Engineer: The target is a DUF1805 domain-containing protein from Archaea, with this sequence: MKTQTISLEKGKVTGYCIDLGKAPLLIIQAKKGYVMCGYLNMNAANKIGDIAGKVTGVKTFDEMLNAGVVEVSENAKLTGLTQGMNVKDFLNVLL

The starting antibody Fv, numbered sequentially along each chain, is: VH: QVQLVQSGAEVKKPGASVKVSCKASGYPFTTGDMNWVRQAPRQGLEWMGMIDLSDGTTRYAQKFKDRVTMTRDTSTSTVYMELSSLRSEDTAVYYCARPFLDSKTLELKYYWGQGTLVTVSS VL: DIVMTQTPLSLSVTPGQPASISCRSSESVLLGGHFNPLYWYLHKPGQPPQLLIYLGSNRASGVPDRFSGSGSGTDFTLKISRVEAEDVGVYYCMQQLQARMTFGGGTKVEIK

The predicted pose of the binder on its target:
Amino acid sequence: MKTQTISLEKGKVTGYCIDLGKAPLLIIQAKKGYVMCGYLNMNAANKIGDIAGKVTGVKTFDEMLNAGVVEVSENAKLTGLTQGMNVKDFLNVLL
Amino acid sequence: QVQLVQSGAEVKKPGASVKVSCKASGYPFTTGDMNWVRQAPRQGLEWMGMIDLSDGTTRYAQKFKDRVTMTRDTSTSTVYMELSSLRSEDTAVYYCARPFLDSKTLELKYYWGQGTLVTVSS
Amino acid sequence: DIVMTQTPLSLSVTPGQPASISCRSSESVLLGGHFNPLYWYLHKPGQPPQLLIYLGSNRASGVPDRFSGSGSGTDFTLKISRVEAEDVGVYYCMQQLQARMTFGGGTKVEIK
């Protein structure tokens, strides 16, 4: 498992990467929530009550950070977070 | 710039229905929720319900559940609120309102329509 | 439904003096351990509600720094450090936990 500290404009987040063979499992975790890759299930995040966003089609932390969020959890919506946000902006709300 | 423009004032008789429109511009229409809030004369603000603009899912306040219908038309970026079986107590100013997170400043804003006066009188 | 209780129902304030408005929710509005979707509005006749404070304590753009919000969970306070003539109107707290807006009953602020 690869772990990386990532500096954003307003603070730091932690990236986690597991190589699964065809594509990596990627998560970038902030204090108040996270962004996840397409391997992870938003219905599960909603059941637990997580504040989460999802991106697809990314293979590196850099690609993930520059991607648009394609899906958000219900609790993320209640903080004003929406699909279409850039991942950096999304994570900055969650620092 | 986000803008919510509502349809004009209406005068209705008891037992009729009213359909108020709210046309949105200046943002991707299918992101987030549209809320409807009213204020009767000398009363507070009262939430009526909301519609998720992405999939059309609605939630209504229990008080209005049997009389209110909210719909959206994504081709015209317009949300509708229809209230049926009108009573004199339904005389109010009706507002559409929605949250919007400014991605540059990370400020959560709430945009409100100008309001639509509905008068119910015999 | 979450009930929002505002106190007082009205305030009559000498210009330049402070004002404090309390809002209490029947259930905690703390979301995910980190956010309070709790808002303060000023509503003047003939205008839409004006957002003052979002997510418990954040001042909206263009709102004077004499306005401040505080609190978490069930108890919230709006303070105006020096009331001015333009601050006259009805103040509402609102929560939006679980995508439902619930408003307090309002606090009318007037100048003596």

Analyst: All structures and outcomes here are computed predictions rather than measurements, so real binding may differ.

Engineer: What does light-chain Pro37Leu, in CDR-L1, do?

Analyst: It is expected to enhance affinity. Proline only grazes Leu78 on a target helix, whereas leucine rests against it. The longer nonpolar side chain probably covers this hydrophobic spot better. This candidate becomes the current lead.

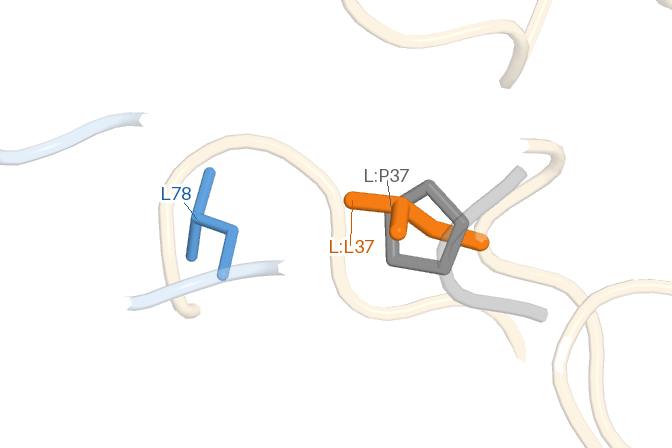
Light-chain Pro37Leu beside target Leu78, with the old side chain gray, the new one orange and the target blue. Dashes in these pictures mark polar contacts in a single prediction; only those that persist from model to model count as bonds in the text.

Engineer: And heavy-chain Leu106Arg, in CDR-H3?

Analyst: A large loss of affinity is expected. Leucine lies against the target's helical Asp89, Asn92 and Val93, and with arginine the antibody cannot be placed reliably. Despite the nearby aspartate, a long, charged side chain seems a poor substitute for compact nonpolar contact. Leucine stays.

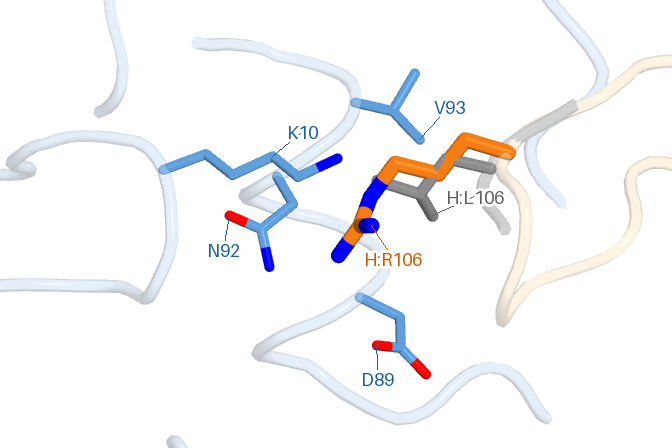
Heavy-chain Leu106Arg with target Lys10, Asp89, Asn92 and Val93.

Engineer: How does light-chain Tyr39Val fare?

Analyst: It is expected to reduce affinity sharply, so it is dropped. This CDR-L1 tyrosine only brushes target Leu78, yet valine leaves the binding arrangement uncertain. So faint a contact doesn't explain the loss, though the ring may help support the loop.

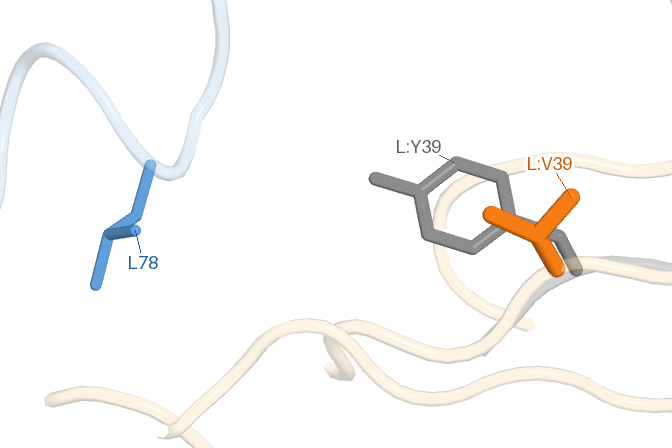
Light-chain Tyr39Val near target Leu78.

Engineer: What about light-chain Phe35Arg, Tyr39Lys and Gln98Pro together?

Analyst: Expected affinity falls steeply, and none is kept. In the current lead, CDR-L1 Phe35 nestles among target Lys32, Ile51, Thr79, Val93 and Leu94, while light-chain Tyr39 and Gln98 skim target Leu78. The candidate has no dependable bound structure. Charges beside nonpolar surface could be costly, as could proline in CDR-L3, but their effects can't be separated.

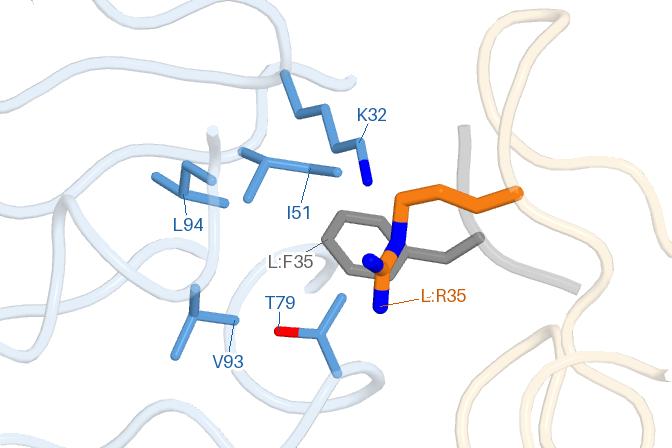
Light-chain Phe35Arg laid onto the earlier design's pose, with target Lys32, Ile51, Thr79, Val93 and Leu94.

Engineer: What happens with heavy-chain Ser103Tyr?

Analyst: That is expected to reduce affinity, so the current lead stands. The CDR-H3 serine sits just within reach of target Asp89. Tyrosine gives no trustworthy placement, possibly because its ring needs more room than this site offers.

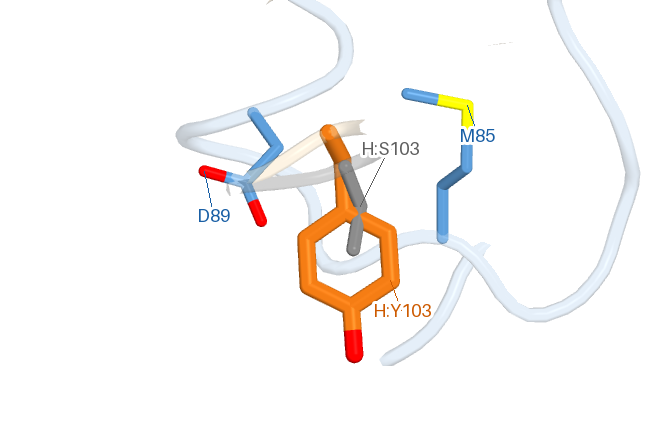
Heavy-chain Ser103Tyr with target Met85 and Asp89.

Engineer: And light-chain His34Trp, in CDR-L1?

Analyst: Predicted affinity is about the same, and histidine stays. Both rings lie against Lys31 and Lys32 in a target loop, so the larger ring appears to add little here.

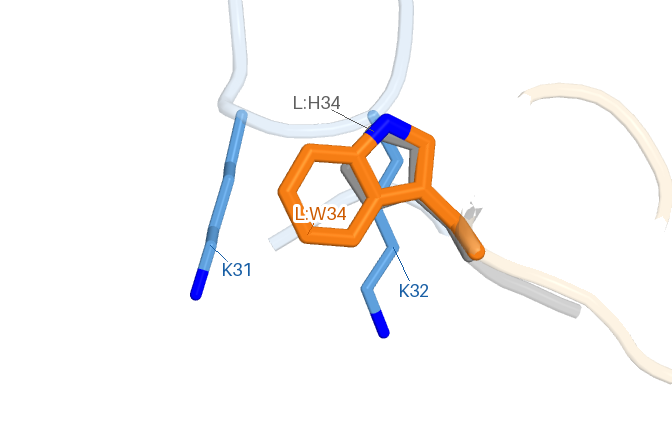
Light-chain His34Trp beside target Lys31 and Lys32.

Engineer: What does light-chain Gln98Val do in CDR-L3?

Analyst: Reduced affinity is expected, and the mutation is set aside. Glutamine has only marginal contact with target Leu78, and the valine complex is too uncertain to interpret. The contacts offer no explanation, although a short, branched side chain might suit this loop poorly.

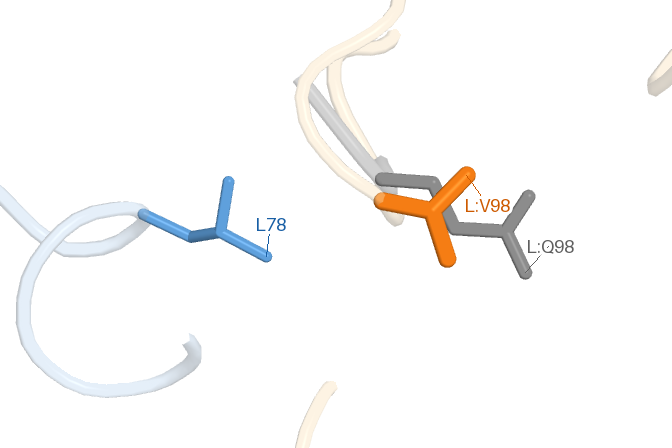
Light-chain Gln98Val near target Leu78.

Engineer: How about light-chain Phe35Tyr?

Analyst: It is expected to reduce affinity greatly. Phenylalanine occupies the largely nonpolar patch of target Ile51, Thr79, Val93 and Leu94, beside Lys32. Tyrosine adds just a hydroxyl, yet no convincing complex emerges. The site may be too tight for that group, or bury it without a hydrogen-bond partner. Phenylalanine is retained.

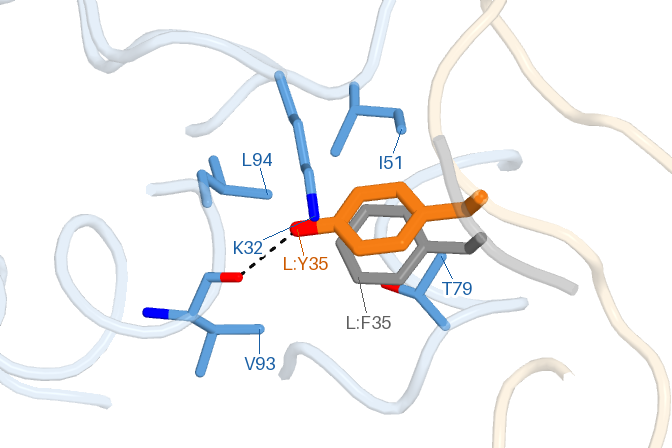
Light-chain Phe35Tyr with target Lys32, Ile51, Thr79, Val93 and Leu94.

Engineer: And heavy-chain Leu106Ile?

Analyst: Affinity is expected to drop, so leucine stays. Its contacts with target Asp89, Asn92 and Val93 give way to an uncertain arrangement. Isoleucine is similarly hydrophobic but branches closer to the backbone, which suggests that shape matters. The loss is milder than with arginine, which changes charge too.

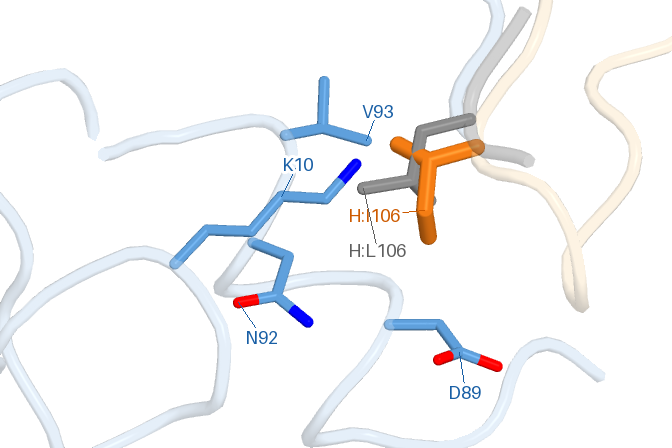
Heavy-chain Leu106Ile with target Lys10, Asp89, Asn92 and Val93.

Engineer: What comes of light-chain His34Phe?

Analyst: This mutation is expected to enhance affinity, and it joins the current lead. The ring still meets target Lys31 and Lys32, and being less polar, it may suit their hydrocarbon stems better. Elsewhere, heavy-chain Ser103 settles against target Asp89, while light-chain Phe35 loses contact with target Val93, so a small shift in fit may also contribute.

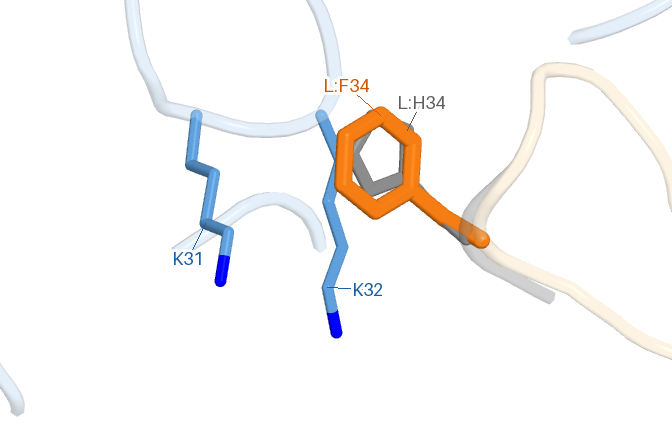
Light-chain His34Phe beside target Lys31 and Lys32.

Engineer: What about light-chain Ala99Gly, in CDR-L3?

Analyst: It is expected to reduce affinity, leaving the current lead unchanged. Either residue only grazes target Leu78, so the contacts don't account for the difference. Glycine may make the loop more flexible and costlier to order.

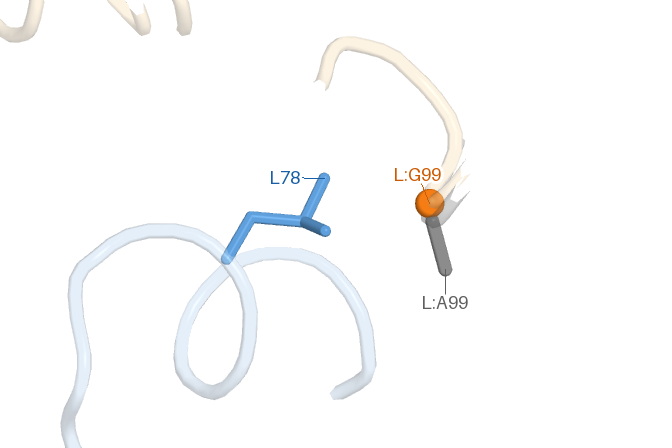
Light-chain Ala99Gly near target Leu78.

Engineer: And heavy-chain Ser103Thr combined with light-chain Gly32Asn and Ala99Gly?

Analyst: Together they are expected to enhance affinity greatly, and all three enter the current lead. In CDR-L1, Gly32 has no consistent target contact, but asparagine hydrogen-bonds to the backbone of target Gly49, in a loop, and leans on Ile51, in a strand. Heavy-chain Thr103 keeps serine's contact with target Asp89, and light-chain Gly99 still skims target Leu78. The new hydrogen bond is a plausible contributor, especially as Ala99Gly alone is unfavorable, but this candidate cannot assign the gain to one mutation.

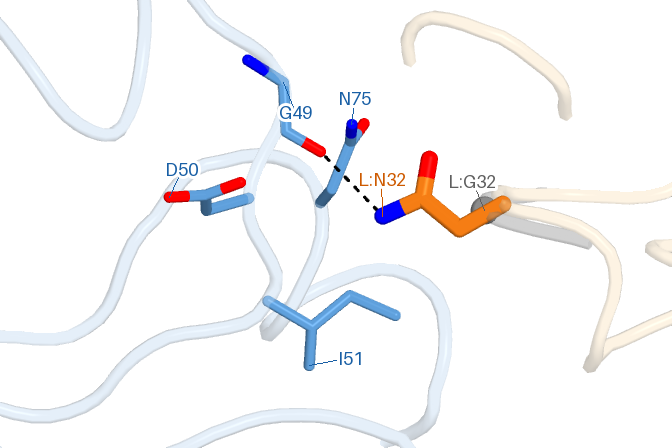
Light-chain Gly32Asn with target Gly49, Asp50, Ile51 and Asn75.

Engineer: How does heavy-chain Thr30Ile, in CDR-H1, compare?

Analyst: Expected affinity is essentially unchanged, and it isn't adopted. Threonine's faint contact with Gln83 in a target loop disappears with isoleucine, while neighboring heavy-chain Thr31 comes to rest on that glutamine. The two changes may offset each other.

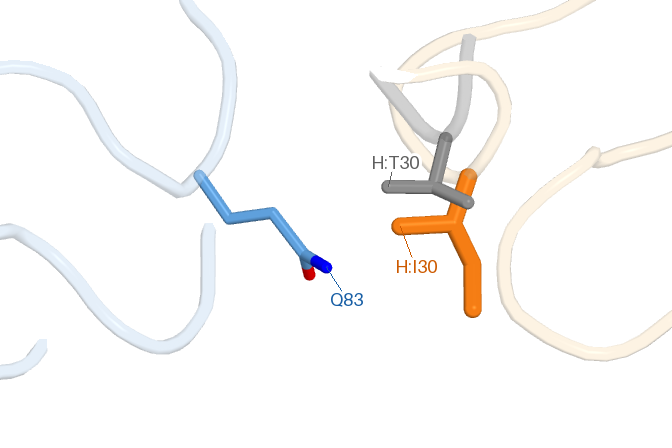
Heavy-chain Thr30Ile near target Gln83.

Engineer: What does light-chain Phe34Glu do?

Analyst: A large reduction in affinity is expected, so phenylalanine stays. The ring spans target Lys31 and Lys32, whereas glutamate keeps only Lys32, with no salt bridge predicted. These lysines seem to favor a broad surface against their stems over an opposite charge, which is costly to pull out of water.

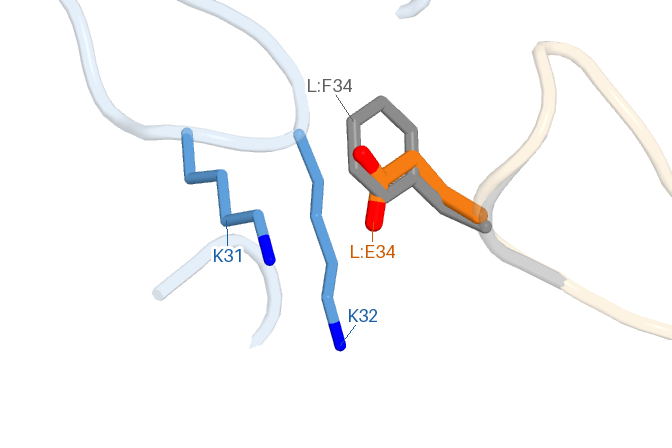
Light-chain Phe34Glu beside target Lys31 and Lys32.

Engineer: And light-chain Phe34Trp?

Analyst: Affinity is expected to hold about level, and the current lead stands. Tryptophan preserves the contacts with target Lys31 and Lys32, consistent with a preference for rings. It also ties with histidine in the earlier background, so the order among these rings is not clear-cut.

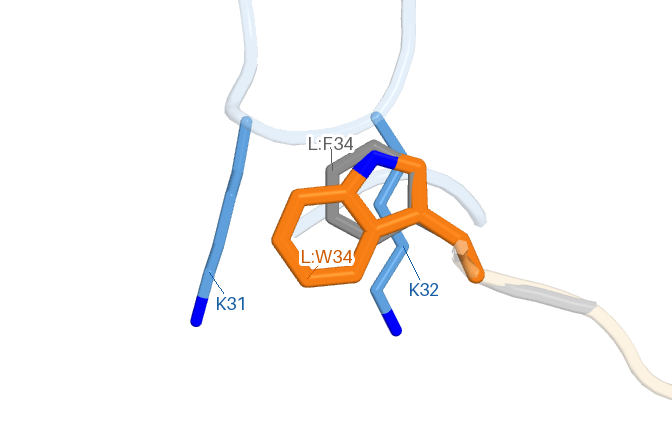
Light-chain Phe34Trp beside target Lys31 and Lys32.

Engineer: What about light-chain Phe34Asp, Phe35Val and Leu97Phe as one candidate?

Analyst: The set is expected to reduce affinity severely and is discarded. In the current lead, light-chain Phe34 covers target Lys31 and Lys32, light-chain Phe35 meets target Lys32, Ile51, Thr79 and Leu94, and CDR-L3 Leu97 brushes target Leu78. The candidate cannot be positioned with confidence. Losing both CDR-L1 rings is a likely cause, though no mutation is isolated.

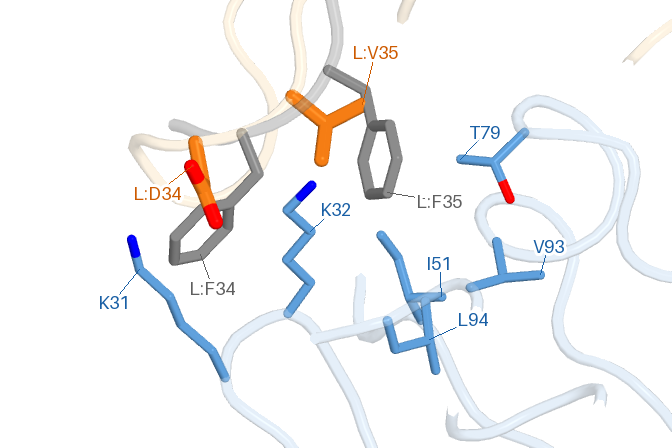
Light-chain Phe35Val and Phe34Asp with target Lys31, Lys32, Ile51, Thr79, Val93 and Leu94.

Engineer: How does light-chain Gln98Arg fare?

Analyst: Enhanced affinity is expected, and this candidate becomes the current lead. Arginine, like glutamine, only just reaches target Leu78, so direct contacts don't explain the gain. Given the loss with valine, a long polar side chain may suit this position.

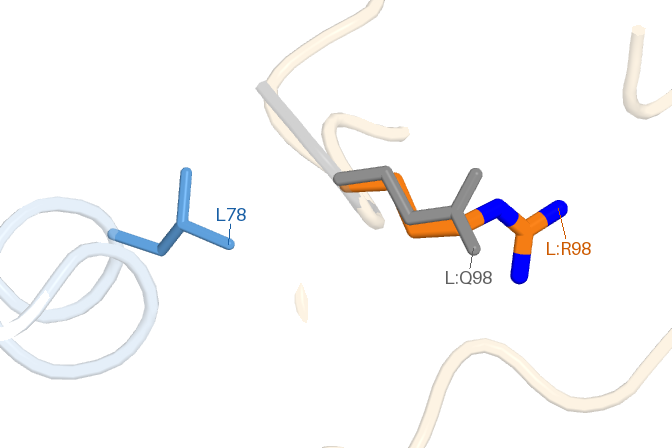
Light-chain Gln98Arg near target Leu78.

Engineer: And light-chain Asn32Ser?

Analyst: It is expected to reduce affinity, so asparagine stays. The hydrogen bond to the target's Gly49 backbone and the close fit against Ile51 fade to glancing contacts with Gly49, Ile51 and Asn75. Serine is probably too short to replace the amide. A potentially repulsive approach of heavy-chain Asp52 to target Glu74 also disappears, apparently without making up the loss.

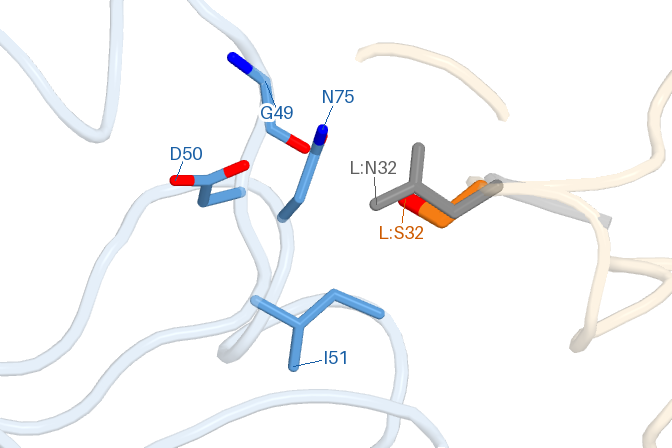
Light-chain Asn32Ser with target Gly49, Asp50, Ile51 and Asn75.

Engineer: Which candidate ranks highest overall?

Analyst: The one with heavy-chain Ser103Thr and light-chain Gly32Asn, His34Phe, Pro37Leu, Gln98Arg and Ala99Gly. Its expected affinity is far above that of the starting antibody, and its interface is predicted with confidence.

Its sequence is: VH: QVQLVQSGAEVKKPGASVKVSCKASGYPFTTGDMNWVRQAPRQGLEWMGMIDLSDGTTRYAQKFKDRVTMTRDTSTSTVYMELSSLRSEDTAVYYCARPFLDTKTLELKYYWGQGTLVTVSS VL: DIVMTQTPLSLSVTPGQPASISCRSSESVLLNGFFNLLYWYLHKPGQPPQLLIYLGSNRASGVPDRFSGSGSGTDFTLKISRVEAEDVGVYYCMQQLRGRMTFGGGTKVEIK

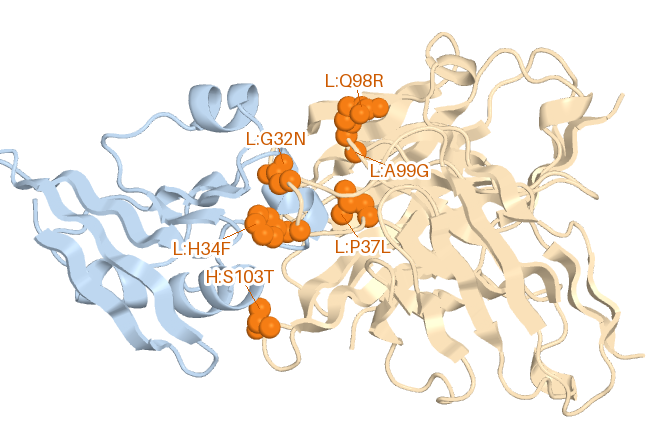
The whole final complex, with the target pale blue, the binder pale orange and side chains that differ from the start as orange spheres.

Engineer: What does this target want from a binder?

Analyst: The predictions favor a largely nonpolar CDR-L1. On the light chain, that means Phe35 against target Lys32, Ile51, Thr79 and Leu94, a phenylalanine or tryptophan at 34 across target Lys31 and Lys32, and Leu37 on target Leu78. Light-chain Asn32 adds an amide that reaches the target's Gly49 backbone. In CDR-L3, arginine is preferred at 98 for unclear reasons, while Gly99 shows no benefit of its own.

On the heavy chain, they favor Leu106 by target Asn92 and a small residue such as threonine at 103 by target Asp89. Other modelled contacts go untested by mutation: heavy-chain Asp52 forms a salt bridge with target Lys77, heavy-chain Leu101 meets target Gly80 and Met85, heavy-chain Thr31 meets target Thr82, and light-chain Leu31 lies against target Ile51 and Asn75.

The predictions disfavor glutamate at light-chain 34 despite the nearby lysines, even an added hydroxyl at 35, shortening 32 to serine, and valine at 39 or 98. On the heavy chain, they argue against a bulky tyrosine at 103 and against arginine or isoleucine at 106.